The target is 3-hydroxyisobutyrate dehydrogenase from Pseudacidovorax, or possibly one domain of it. The site is a surface of helices and loops bearing both nonpolar and charged side chains.

Target sequence: MTRPVGFIGLGTMGEPMVATLRRAGVAVLGFDVRPEAAQRLAADTGMEAADSAASVFARCREVIAMVPTSAHLEEMLFGEGGAAPSATPGTLLVDMSSGEPSATRRIGERLAAQDVGMVDAPVSGNVVRARKGDLAIMLGGSDADCERASAVLQPMARAIFRTGALGSGQAMKALNNLASAAGFWIASEVLAIGRKAGLDPVVMLDVLNASTGSNNSTQNKFKPFVLSGNYQGNFLLPLMVKDLGIAAGLARETEADAPLATQVLALWQQALQALGPTADHTEVARLVAERSHTQLH

The starting design is a helical minibinder of 87 residues: MKEEIEKLLMQIYKEMMRQIEDEEDRLSVSLTFMEILLYFKEGVKTPEEYKGLLNFVAEAIKFFVKYAGLNPDKAIELYNKLKKAIS

A model of the two together, with the target as the first chain:
């Protein structure tokens, strides 16, 4: 009898991930602290709903976690009534959350003491990509654990990148988003300056994209989300600030000299304070333009 | 009704943010209210789900009173208005 894959956290990203596993014929035992979320997903997909995170660990040998933070993961595992004591030796935790690498290593050490493996497997992609099984996954851990995790993750993945030791996937995701956030911010300023100098933002983007000033944001974000006034870039502002914070923590931990990264974090934190917790990250361009007394759309 | 509930959720968020200076705690509040607001907008349709929303907000206030030391009085006042708006 094949054991189901455990899945803890049936929120915005967890739900489409489970749906994708179920379409691929993978048996799933899922749990969320909101029983109605699990029951609805069970009805929609044929997932089995669990009564607790502990029961998922008791019945499953591969358990995926998709929770908001490393603190939520620690509480689920080691808090009062936590699930870690129910895990059988030889179980693998696949942490798909965007967590902090140092916290992940600490959690992994505690789990290793009871012969439970761990990988970090954060994703690049949104709800649409999760629903399509089209995620890019950054996988960190031992070679054996990563090989085992890859088999479980394959139905959800366009690509799986082996980044290194435990925590390296989360590190890579945070660093990628640091580069992306910096690129978006500087492109916003460039367009605001050009607009004030009498340049047409559409022409500016065409030139940038044909020249060395091109980046992912100039190619993929400004015309569809900023110049349109749409601002539906499918990545919320607090999530970008979270990744910037993780990247800043890595700079401190490694003693890397990163003054630009520090400034980028500060600017994005100010944007979060001004725009609020449900703003899309592309709304930062509107804030940048407003502060320069211009508009880009 | 939905517009009033969203306004109250944002008022609770702003009240909590007003009292917290530590950037890690401020981010934690923002991430928590991101989830609360997403749940409200896309996941709340039935009376049971509205009860879940109220519990989610109550637990958030309780958590940050304990771990960030905020004064709960105004947040509780706003929570009670939220509770009335939902009922």
């Amino acid at each position: 009898m094949t054991r189901p894959v455990g899945f803890i956290g049936l929120g915005t990203m967890g739900e489409p991930m489970v749906a994708t596993l179920r379409r691929a014929g993978v048996a799933v035992l899922g749990f969320d602290v909101r029983p109605e979320a699990a029951q609805r997903l069970a009805a929609d997909t044929g997932m089995e709903a669990a009564d607790s995170a502990a029961s998922v660990f008791a019945r499953c040998r591969e358990v995926i976690a998709m929770v908001p933070t490393s603190a939520h993961l620690e509480e689920m595992l080691f808090g009062e009534g936590g699930a870690a004591p129910s895990a059988t030796p030889g179980t693998l935790l696949v942490d798909m959350s965007s967590g902090e690498p140092s916290a992940t290593r600490r959690i992994g050490e505690r789990l290793a003491a009871q012969d439970v493996g761990m990988v970090d497997a954060p994703v690049s992609g949104n709800v649409v990509r999760a629903r399509k099984g089209d995620l890019a996954i950054m996988l960190g851990g031992s070679d054996a654990d990563c090989e085992r995790a890859s088999a479980v993750l394959q139905p959800m993945a366009r690509a799986i990148f082996r980044t290194g030791a435990l925590g390296s996937g989360q590190a890579m995701k945070a660093l990628n988003n640091l580069a992306s956030a910096a690129g978006f911010w500087i492109a916003s300023e460039v367009l605001a300056i050009g607009r004030k100098a009498g340049l047409d933002p559409v022409v500016m983007l065409d030139v940038l994209n044909a020249s060395t000033g091109s980046n992912n944001s100039t190619q993929n974000k400004f015309k569809p989300f900023v110049l349109s006034g749409n601002y539906q870039g499918n990545f919320l502002l607090p999530l970008m600030v979270k990744d910037l914070g993780i990247a800043a923590g890595l700079a401190r931990e490694t003693e890397a000299d990163a003054p630009l990264a520090t400034q980028v974090l500060a600017l994005w934190q100010q944007a979060l304070q001004a725009l609020g917790p449900t703003a899309d990250h592309t709304e930062v361009a509107r804030l940048v333009a407003e502060r320069s007394h211009t508009q880009l759309h | 009704m939905k517009e009033e509930i969203e306004k109250l959720l944002m008022q609770i968020y702003k009240e909590m943010m007003r009292q917290i200076e530590d950037e890690e705690d401020r981010l934690s509040v923002s991430l928590t209210f991101m989830e609360i607001l997403l749940y409200f907008k896309e996941g709340v349709k039935t009376p049971e789900e509205y009860k879940g929303l109220l519990n989610f907000v109550a637990e958030a206030i309780k958590f940050f009173v304990k771990y960030a030391g905020l004064n709960p009085d105004k947040a509780i006042e706003l929570y009670n208005k939220l509770k009335k708006a939902i009922s």

Every structure and binding effect described here is computed, not measured. Each candidate is made from the best design so far, called the template, and compared with it. Residues being replaced are always the binder's, and the partners they touch are the target's.

The first candidate has leucine in place of Met10, Glu23 and Phe33, and methionine in place of Leu31. Met10 rests on the target's Pro277, which Phe33 only grazes; Glu23 meets Gln269, and Leu31 lies against Pro238 and Lys242. If only improvements are worth keeping, does this qualify?

Prediction: It does not; binding falls sharply. No reliable bound arrangement emerges, so the loss cannot be traced to any one change.

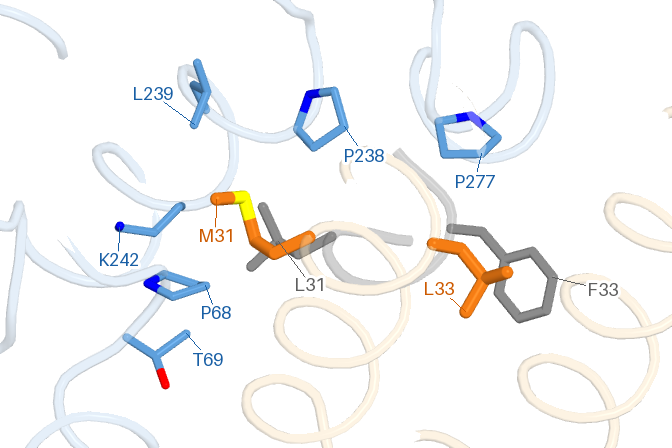
Methionine in place of Leu31 and leucine in place of Phe33 near Pro238, Lys242 and Pro277, with old side chains gray, new ones orange and target residues blue. Each close-up shows one of several predicted models, with close polar atoms joined by dashes; the text follows the consensus of the predictions, so the two can differ.

Take phenylalanine in place of Leu31 and alanine in place of Tyr39, both on helix 2. Leu31 touches Pro238 and Lys242, while Tyr39 leans on Arg34 and hydrogen-bonds to Glu36. Does this cost any binding?

Prediction: Yes, a great deal. The binder finds no dependable placement. A rigid ring may crowd position 31, and alanine offers neither tyrosine's broad face nor its hydroxyl; either could be responsible.

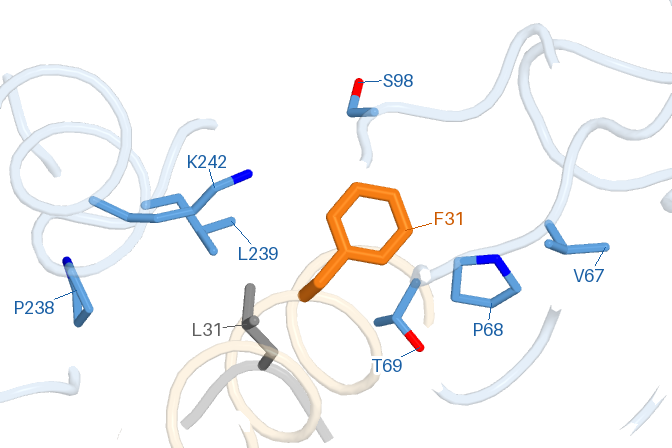
Phenylalanine in place of Leu31, near the target's Pro238, Leu239 and Lys242.

This candidate has tryptophan in place of Tyr13, leucine in place of Glu23, glutamate in place of Met34 and phenylalanine in place of Tyr39. Tyr13 touches Pro277, Glu23 touches Gln269, and Tyr39 meets Arg34 and Glu36. Met34 nestles among Leu236, Pro238, Leu239 and Pro277. Does it bind more or less avidly than the template?

Prediction: Far less avidly, with no trustworthy complex. Burying a charge in the nonpolar patch around position 34 is a plausible cause, though the other changes may contribute.

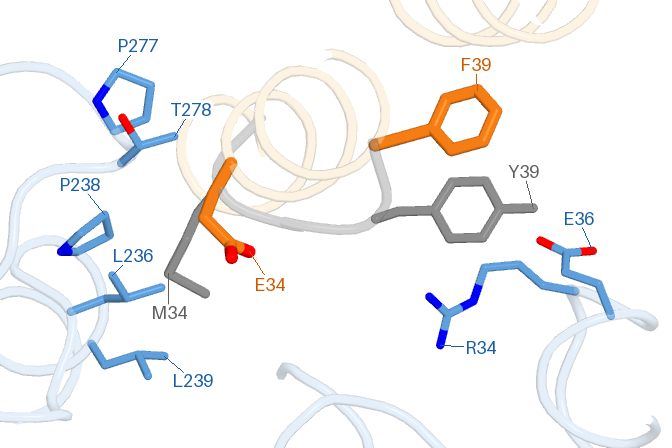
Glutamate in place of Met34 and phenylalanine in place of Tyr39, with the target's Leu236, Pro238, Leu239, Arg34 and Glu36.

Consider methionine in place of Phe33, which brushes Pro277, and glutamate in place of Lys84, which has no lasting partner from its place on helix 4. Should they go into affinity maturation?

Prediction: Optional; binding seems unaffected. Neither new residue keeps hold of the target, suggesting that both positions are peripheral. The template stays.

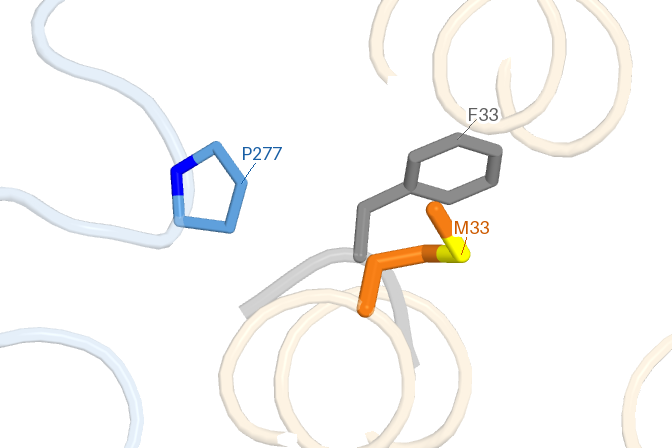
Methionine in place of Phe33, beside the target's Pro277.

Next come phenylalanine in place of Leu27, which sits against Val241 and Lys242, and valine in place of Tyr39, the partner of Arg34 and Glu36. Does the pair earn a place on a tight budget?

Prediction: No; binding drops steeply, and no convincing complex forms. The ring may fit poorly at 27, or valine may be too short to reach tyrosine's partners.

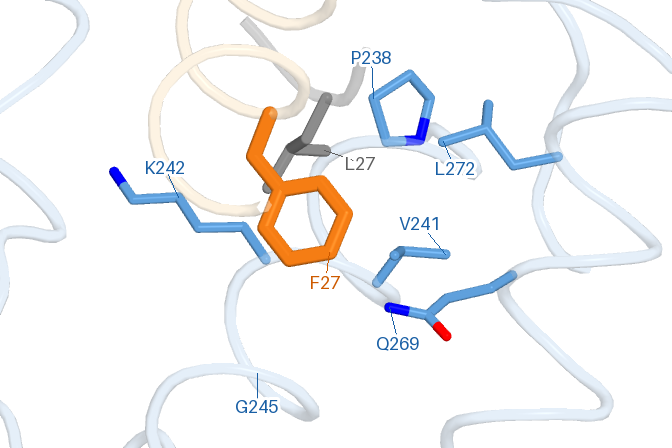
Phenylalanine in place of Leu27, near the target's Val241, Lys242 and Leu272.

Try alanine in place of Ser28, which has no steady partner, and threonine in place of Ser30, which touches Leu272. Is any binding sacrificed?

Prediction: No, binding improves. Ala28 lightly touches Thr69 and His72, and Thr30 reaches Pro238 and Pro277 as well as Leu272, although the binder's Arg26 loses its hydrogen bond to Gln273. Threonine's extra methyl plausibly fills nonpolar space, while alanine may steady the helix. Both changes enter the template.

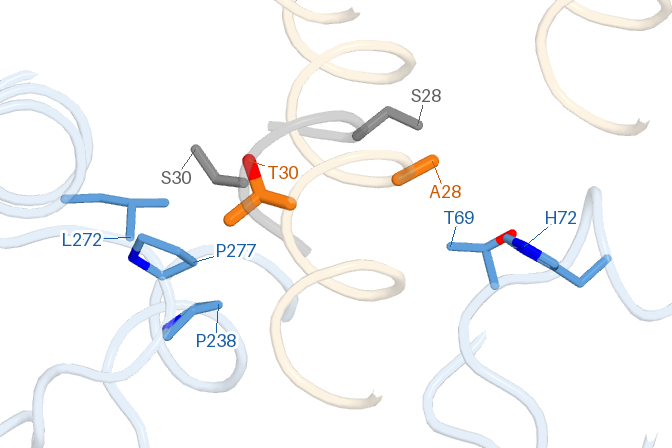
Threonine in place of Ser30 and alanine in place of Ser28, with the target's Pro238, Leu272, Pro277, Thr69 and His72.

Now put aspartate in place of Thr32, which hydrogen-bonds to His72, and arginine in place of Lys62, which makes no regular contact on helix 3. Is binding tighter or weaker?

Prediction: About the same. Asp32 keeps the hydrogen bond and lies closer along His72, while Arg62 finds no partner. The binder's Leu37 and Lys66 gain contacts with Pro277 and Glu75, to no evident benefit. The template is unchanged.

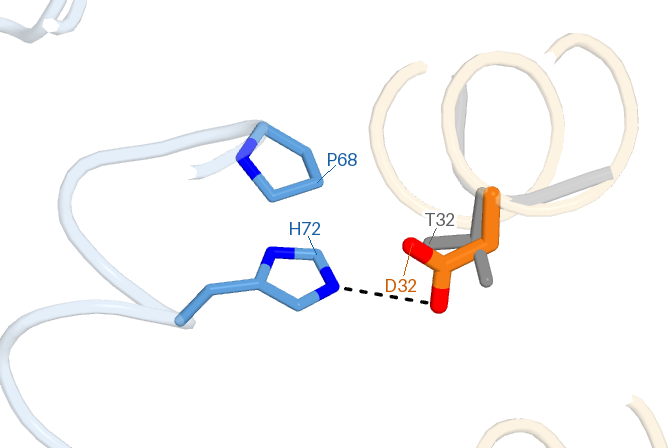
Aspartate in place of Thr32, near the target's Pro68 and His72.

Another candidate carries glutamate in place of Ala28, asparagine in place of Gly43, methionine in place of Leu53 and leucine in place of Phe63. Ala28 skims Thr69 and His72, Gly43 skims Arg40, Leu53 has no steady partner, and Phe63 covers His72 and Glu75. Should this set advance?

Prediction: No; it seems to undermine binding badly. Glu28 presses on Thr69, Asn43 still skims Arg40, Met53 stays clear, and Leu63 adds Ala71 to the old partners. Contacts also appear elsewhere, so they do not explain the loss.

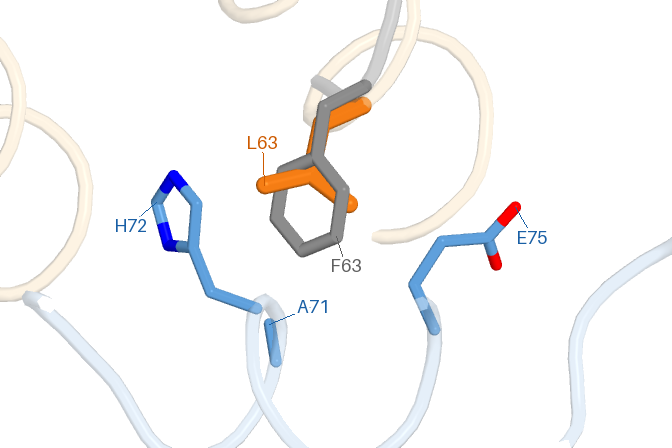
Leucine in place of Phe63, with the target's Ala71, His72 and Glu75.

Suppose tryptophan stands in place of Met34, amid Leu236, Pro238, Leu239 and Pro277, and threonine in place of Tyr39, which rests on Arg34. Does this count as an improvement?

Prediction: No; binding is much weaker, without a reliable placement. Tryptophan may be too bulky where flexible methionine fits. Every candidate replacing Tyr39 has fared badly, but always alongside other changes.

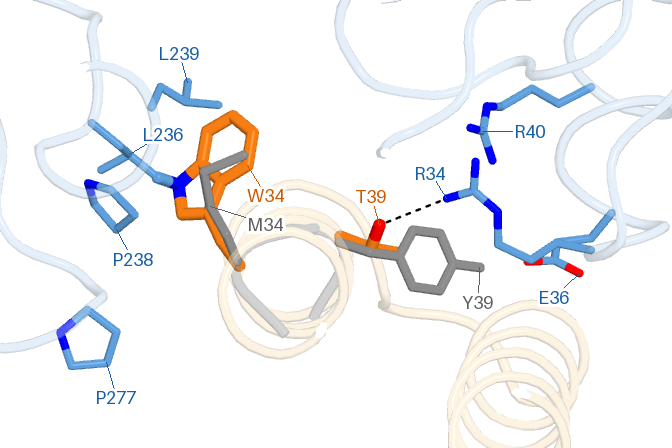
Tryptophan in place of Met34 and threonine in place of Tyr39, with the target's Leu236, Pro238, Pro277 and Arg34.

Here phenylalanine goes in place of both Tyr13, on helix 1 against Pro277, and Leu27, against Val241 and Lys242. Is there a price in binding?

Prediction: Yes, a heavy one, and the complex is again uncertain. This second loss with Phe27, now with Tyr39 intact, suggests that a ring suits position 27 poorly, though Tyr13's hydroxyl may also matter.

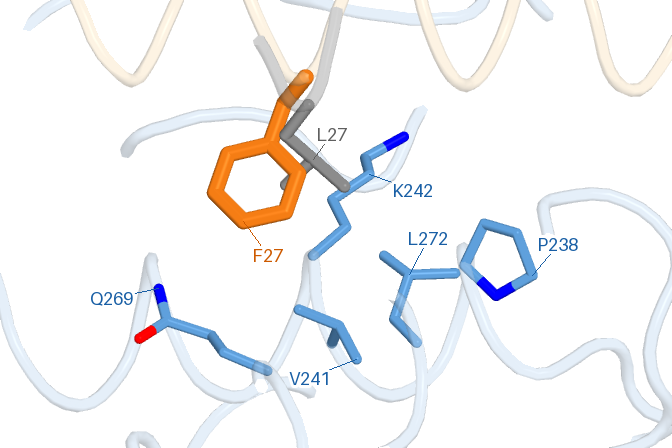
Phenylalanine in place of Leu27, with the target's Pro238, Val241 and Lys242.

Take arginine in place of Glu24 and Glu49, and tyrosine in place of Leu27 and Phe64. Glu24 sits near the like-charged Glu100, Leu27 touches Val241 and Lys242, Glu49 grazes Glu36 and Arg40, and Phe64 grazes His72. More avid or less?

Prediction: Much less avid. Arg24 forms salt bridges with Glu100 and Glu253, Tyr27 hydrogen-bonds to Gln269, and Tyr64 to His72. However, Arg49 faces the positive Arg40, and the binder's Thr30 leaves Leu272 and Pro277. Repulsion and displacement by the larger ring may outweigh the new polar bonds.

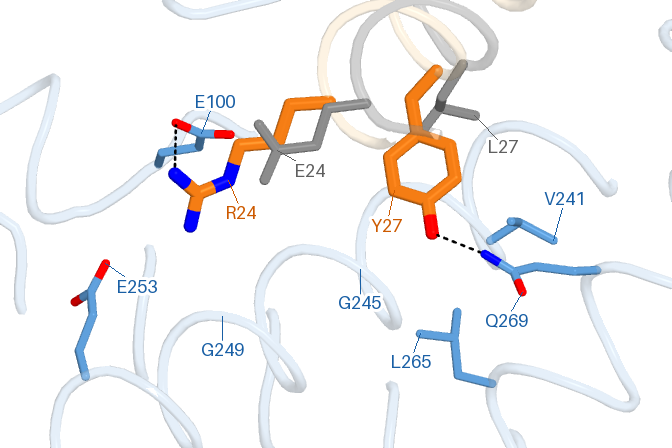
Tyrosine in place of Leu27 and arginine in place of Glu24, with the target's Val241, Gln269, Glu100 and Glu253.

Consider isoleucine in place of Thr30, which touches Pro238, Leu272 and Pro277, with aspartate in place of Thr32, hydrogen-bonded to His72. Do they belong in the next round?

Prediction: No; they seem to weaken binding. Both keep the old partners, but the binder's Met10 loses Pro277. Since Asp32 appeared harmless earlier, the larger Ile30 is the likelier cause, perhaps propping the surfaces apart.

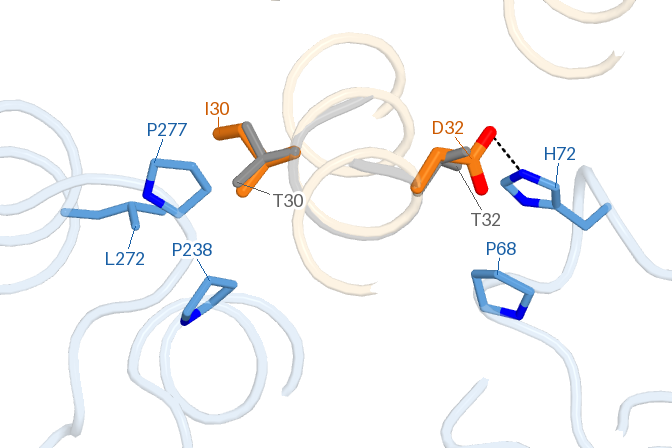
Isoleucine in place of Thr30 and aspartate in place of Thr32, with the target's Pro238, Leu272, Pro277 and His72.

This candidate has isoleucine in place of Leu27, aspartate in place of Thr32, lysine in place of Gly43 and alanine in place of Val44. Leu27 meets Val241 and Lys242, Thr32 bonds to His72, Gly43 brushes Arg40, and Val44, in a loop, has no steady partner. Is it worth the budget?

Prediction: Yes; binding rises. Ile27 adds Pro238, Asp32 holds His72, and Lys43 forms a salt bridge with Glu15 despite lying near Arg40. Ala44 stays clear. The compact branched side chain and the new charge pair may both help, though neither is tested alone. All four are carried forward.

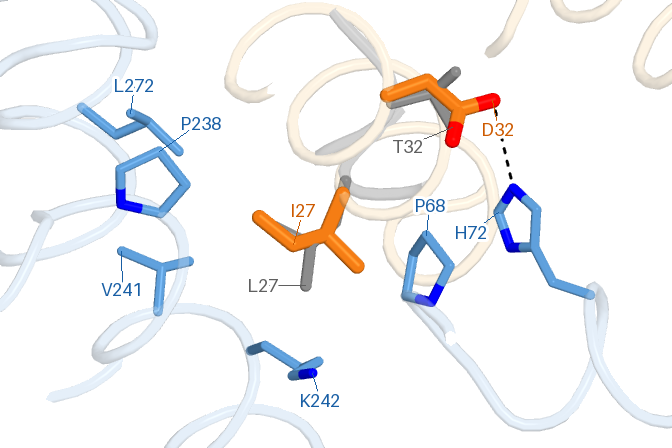
Isoleucine in place of Leu27 and aspartate in place of Thr32, with the target's Pro238, Val241, Lys242 and His72.

On helix 3, put methionine in place of Phe56, which lies on Arg34, and asparagine in place of Phe64, which just reaches His72. Does binding suffer?

Prediction: No, it gains. Met56 keeps Arg34, Asn64 has no steady partner, and the binder's Glu23 settles against Gln269. Shedding two rings may let the helices seat better, but the contacts offer little explanation. This becomes the template.

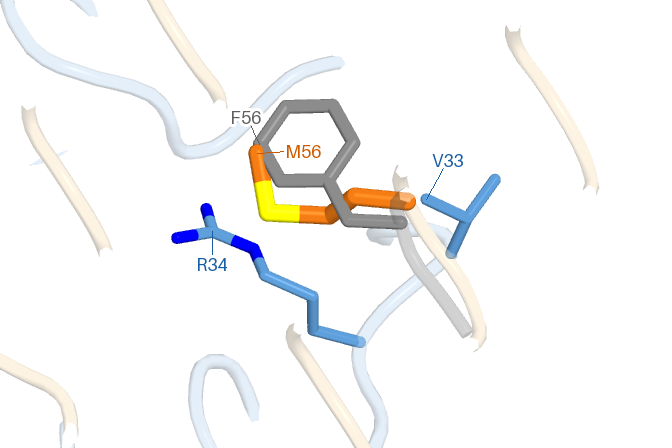
Methionine in place of Phe56, beside the target's Val33 and Arg34.

Try lysine in place of Asp25 and glutamate in place of Lys84, neither of which is in steady contact with the target. Which way does binding move?

Prediction: It becomes more avid. Neither new residue finds a partner, and the binder's Glu23 loses a hydrogen bond to Gln269, so contacts do not account for the gain. An effect on the binder's own charge distribution is possible. Both changes are kept.

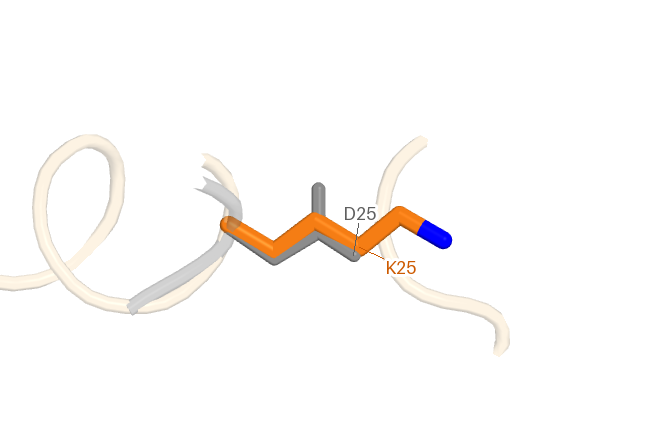
Lysine in place of Asp25, with no target residue near enough to be drawn.

Now take lysine in place of Glu23 and Glu35, aspartate in place of Asn55 and tyrosine in place of Lys66. Glu23 touches Gln269, Glu35 hydrogen-bonds to Thr12, Asn55 skims Val33 and Pro35, and Lys66 forms a salt bridge with Glu75. Should these go into affinity maturation?

Prediction: No; they seem to reduce binding. Lys23 hydrogen-bonds to Gln269 and Asp55 changes little, but Lys35 trades Thr12 for Pro68, and Tyr66 touches Glu75 without balancing its charge. The binder's Glu59 now lies near Glu75, and Met10 loses Pro277. The lost polar pairings may explain the decline.

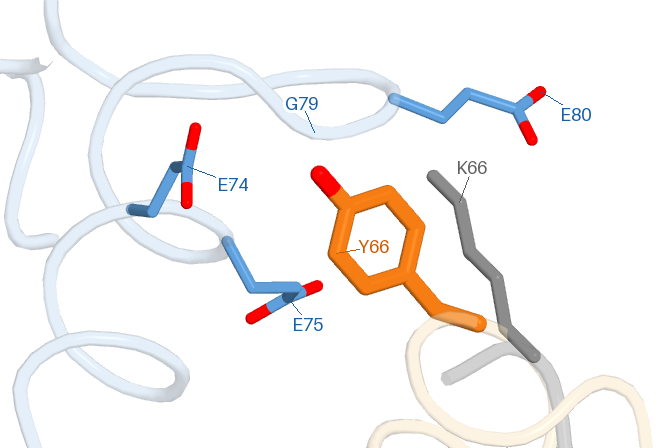
Tyrosine in place of Lys66, near the target's Glu74, Glu75 and Glu80.

The best design overall is the template completed by Lys25 and Glu84. It is predicted to bind far better than the start, with a confidently modelled interface.

Its sequence: MKEEIEKLLMQIYKEMMRQIEDEEKRIAVTLDFMEILLYFKEKAKTPEEYKGLLNMVAEAIKFNVKYAGLNPDKAIELYNKLKEAIS

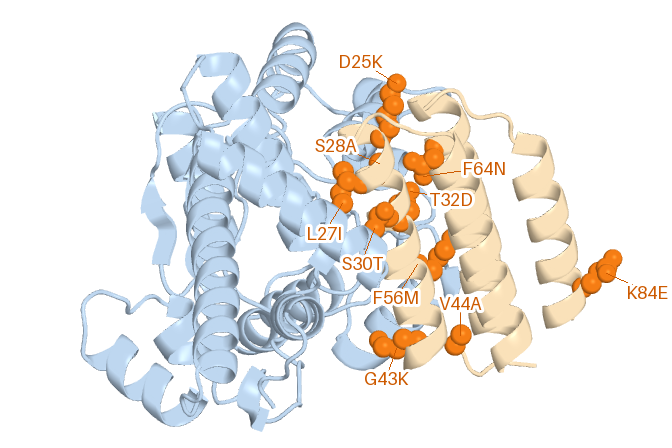
The whole final complex, with the target pale blue, the binder pale orange and side chains that differ from the start as orange spheres.

The predictions favor a binder whose second helix lays modestly sized side chains across the target's Leu236, Pro238, Leu239, Val241, Leu272 and Pro277. That means isoleucine at 27, threonine at 30, leucine at 31 and methionine at 34, flanked by Leu37 and Leu38, with Met10 and Tyr13 also covering Pro277. Around this core, they favor keeping Tyr39 against the target's Arg34 and Glu36, and Phe63 against its His72. The polar pairs to preserve, binder residue first, are Asp32 with His72, Glu35 with Thr12, Lys43 with Glu15, Glu49 with Arg40 and Lys66 with Glu75.

They disfavor rings at 27 or 31, isoleucine at 30, charge or bulk at 34, replacing Tyr39, and a positive charge at 49. These lessons are inferences from changes made in groups, and additional contacts alone do not guarantee better predicted binding.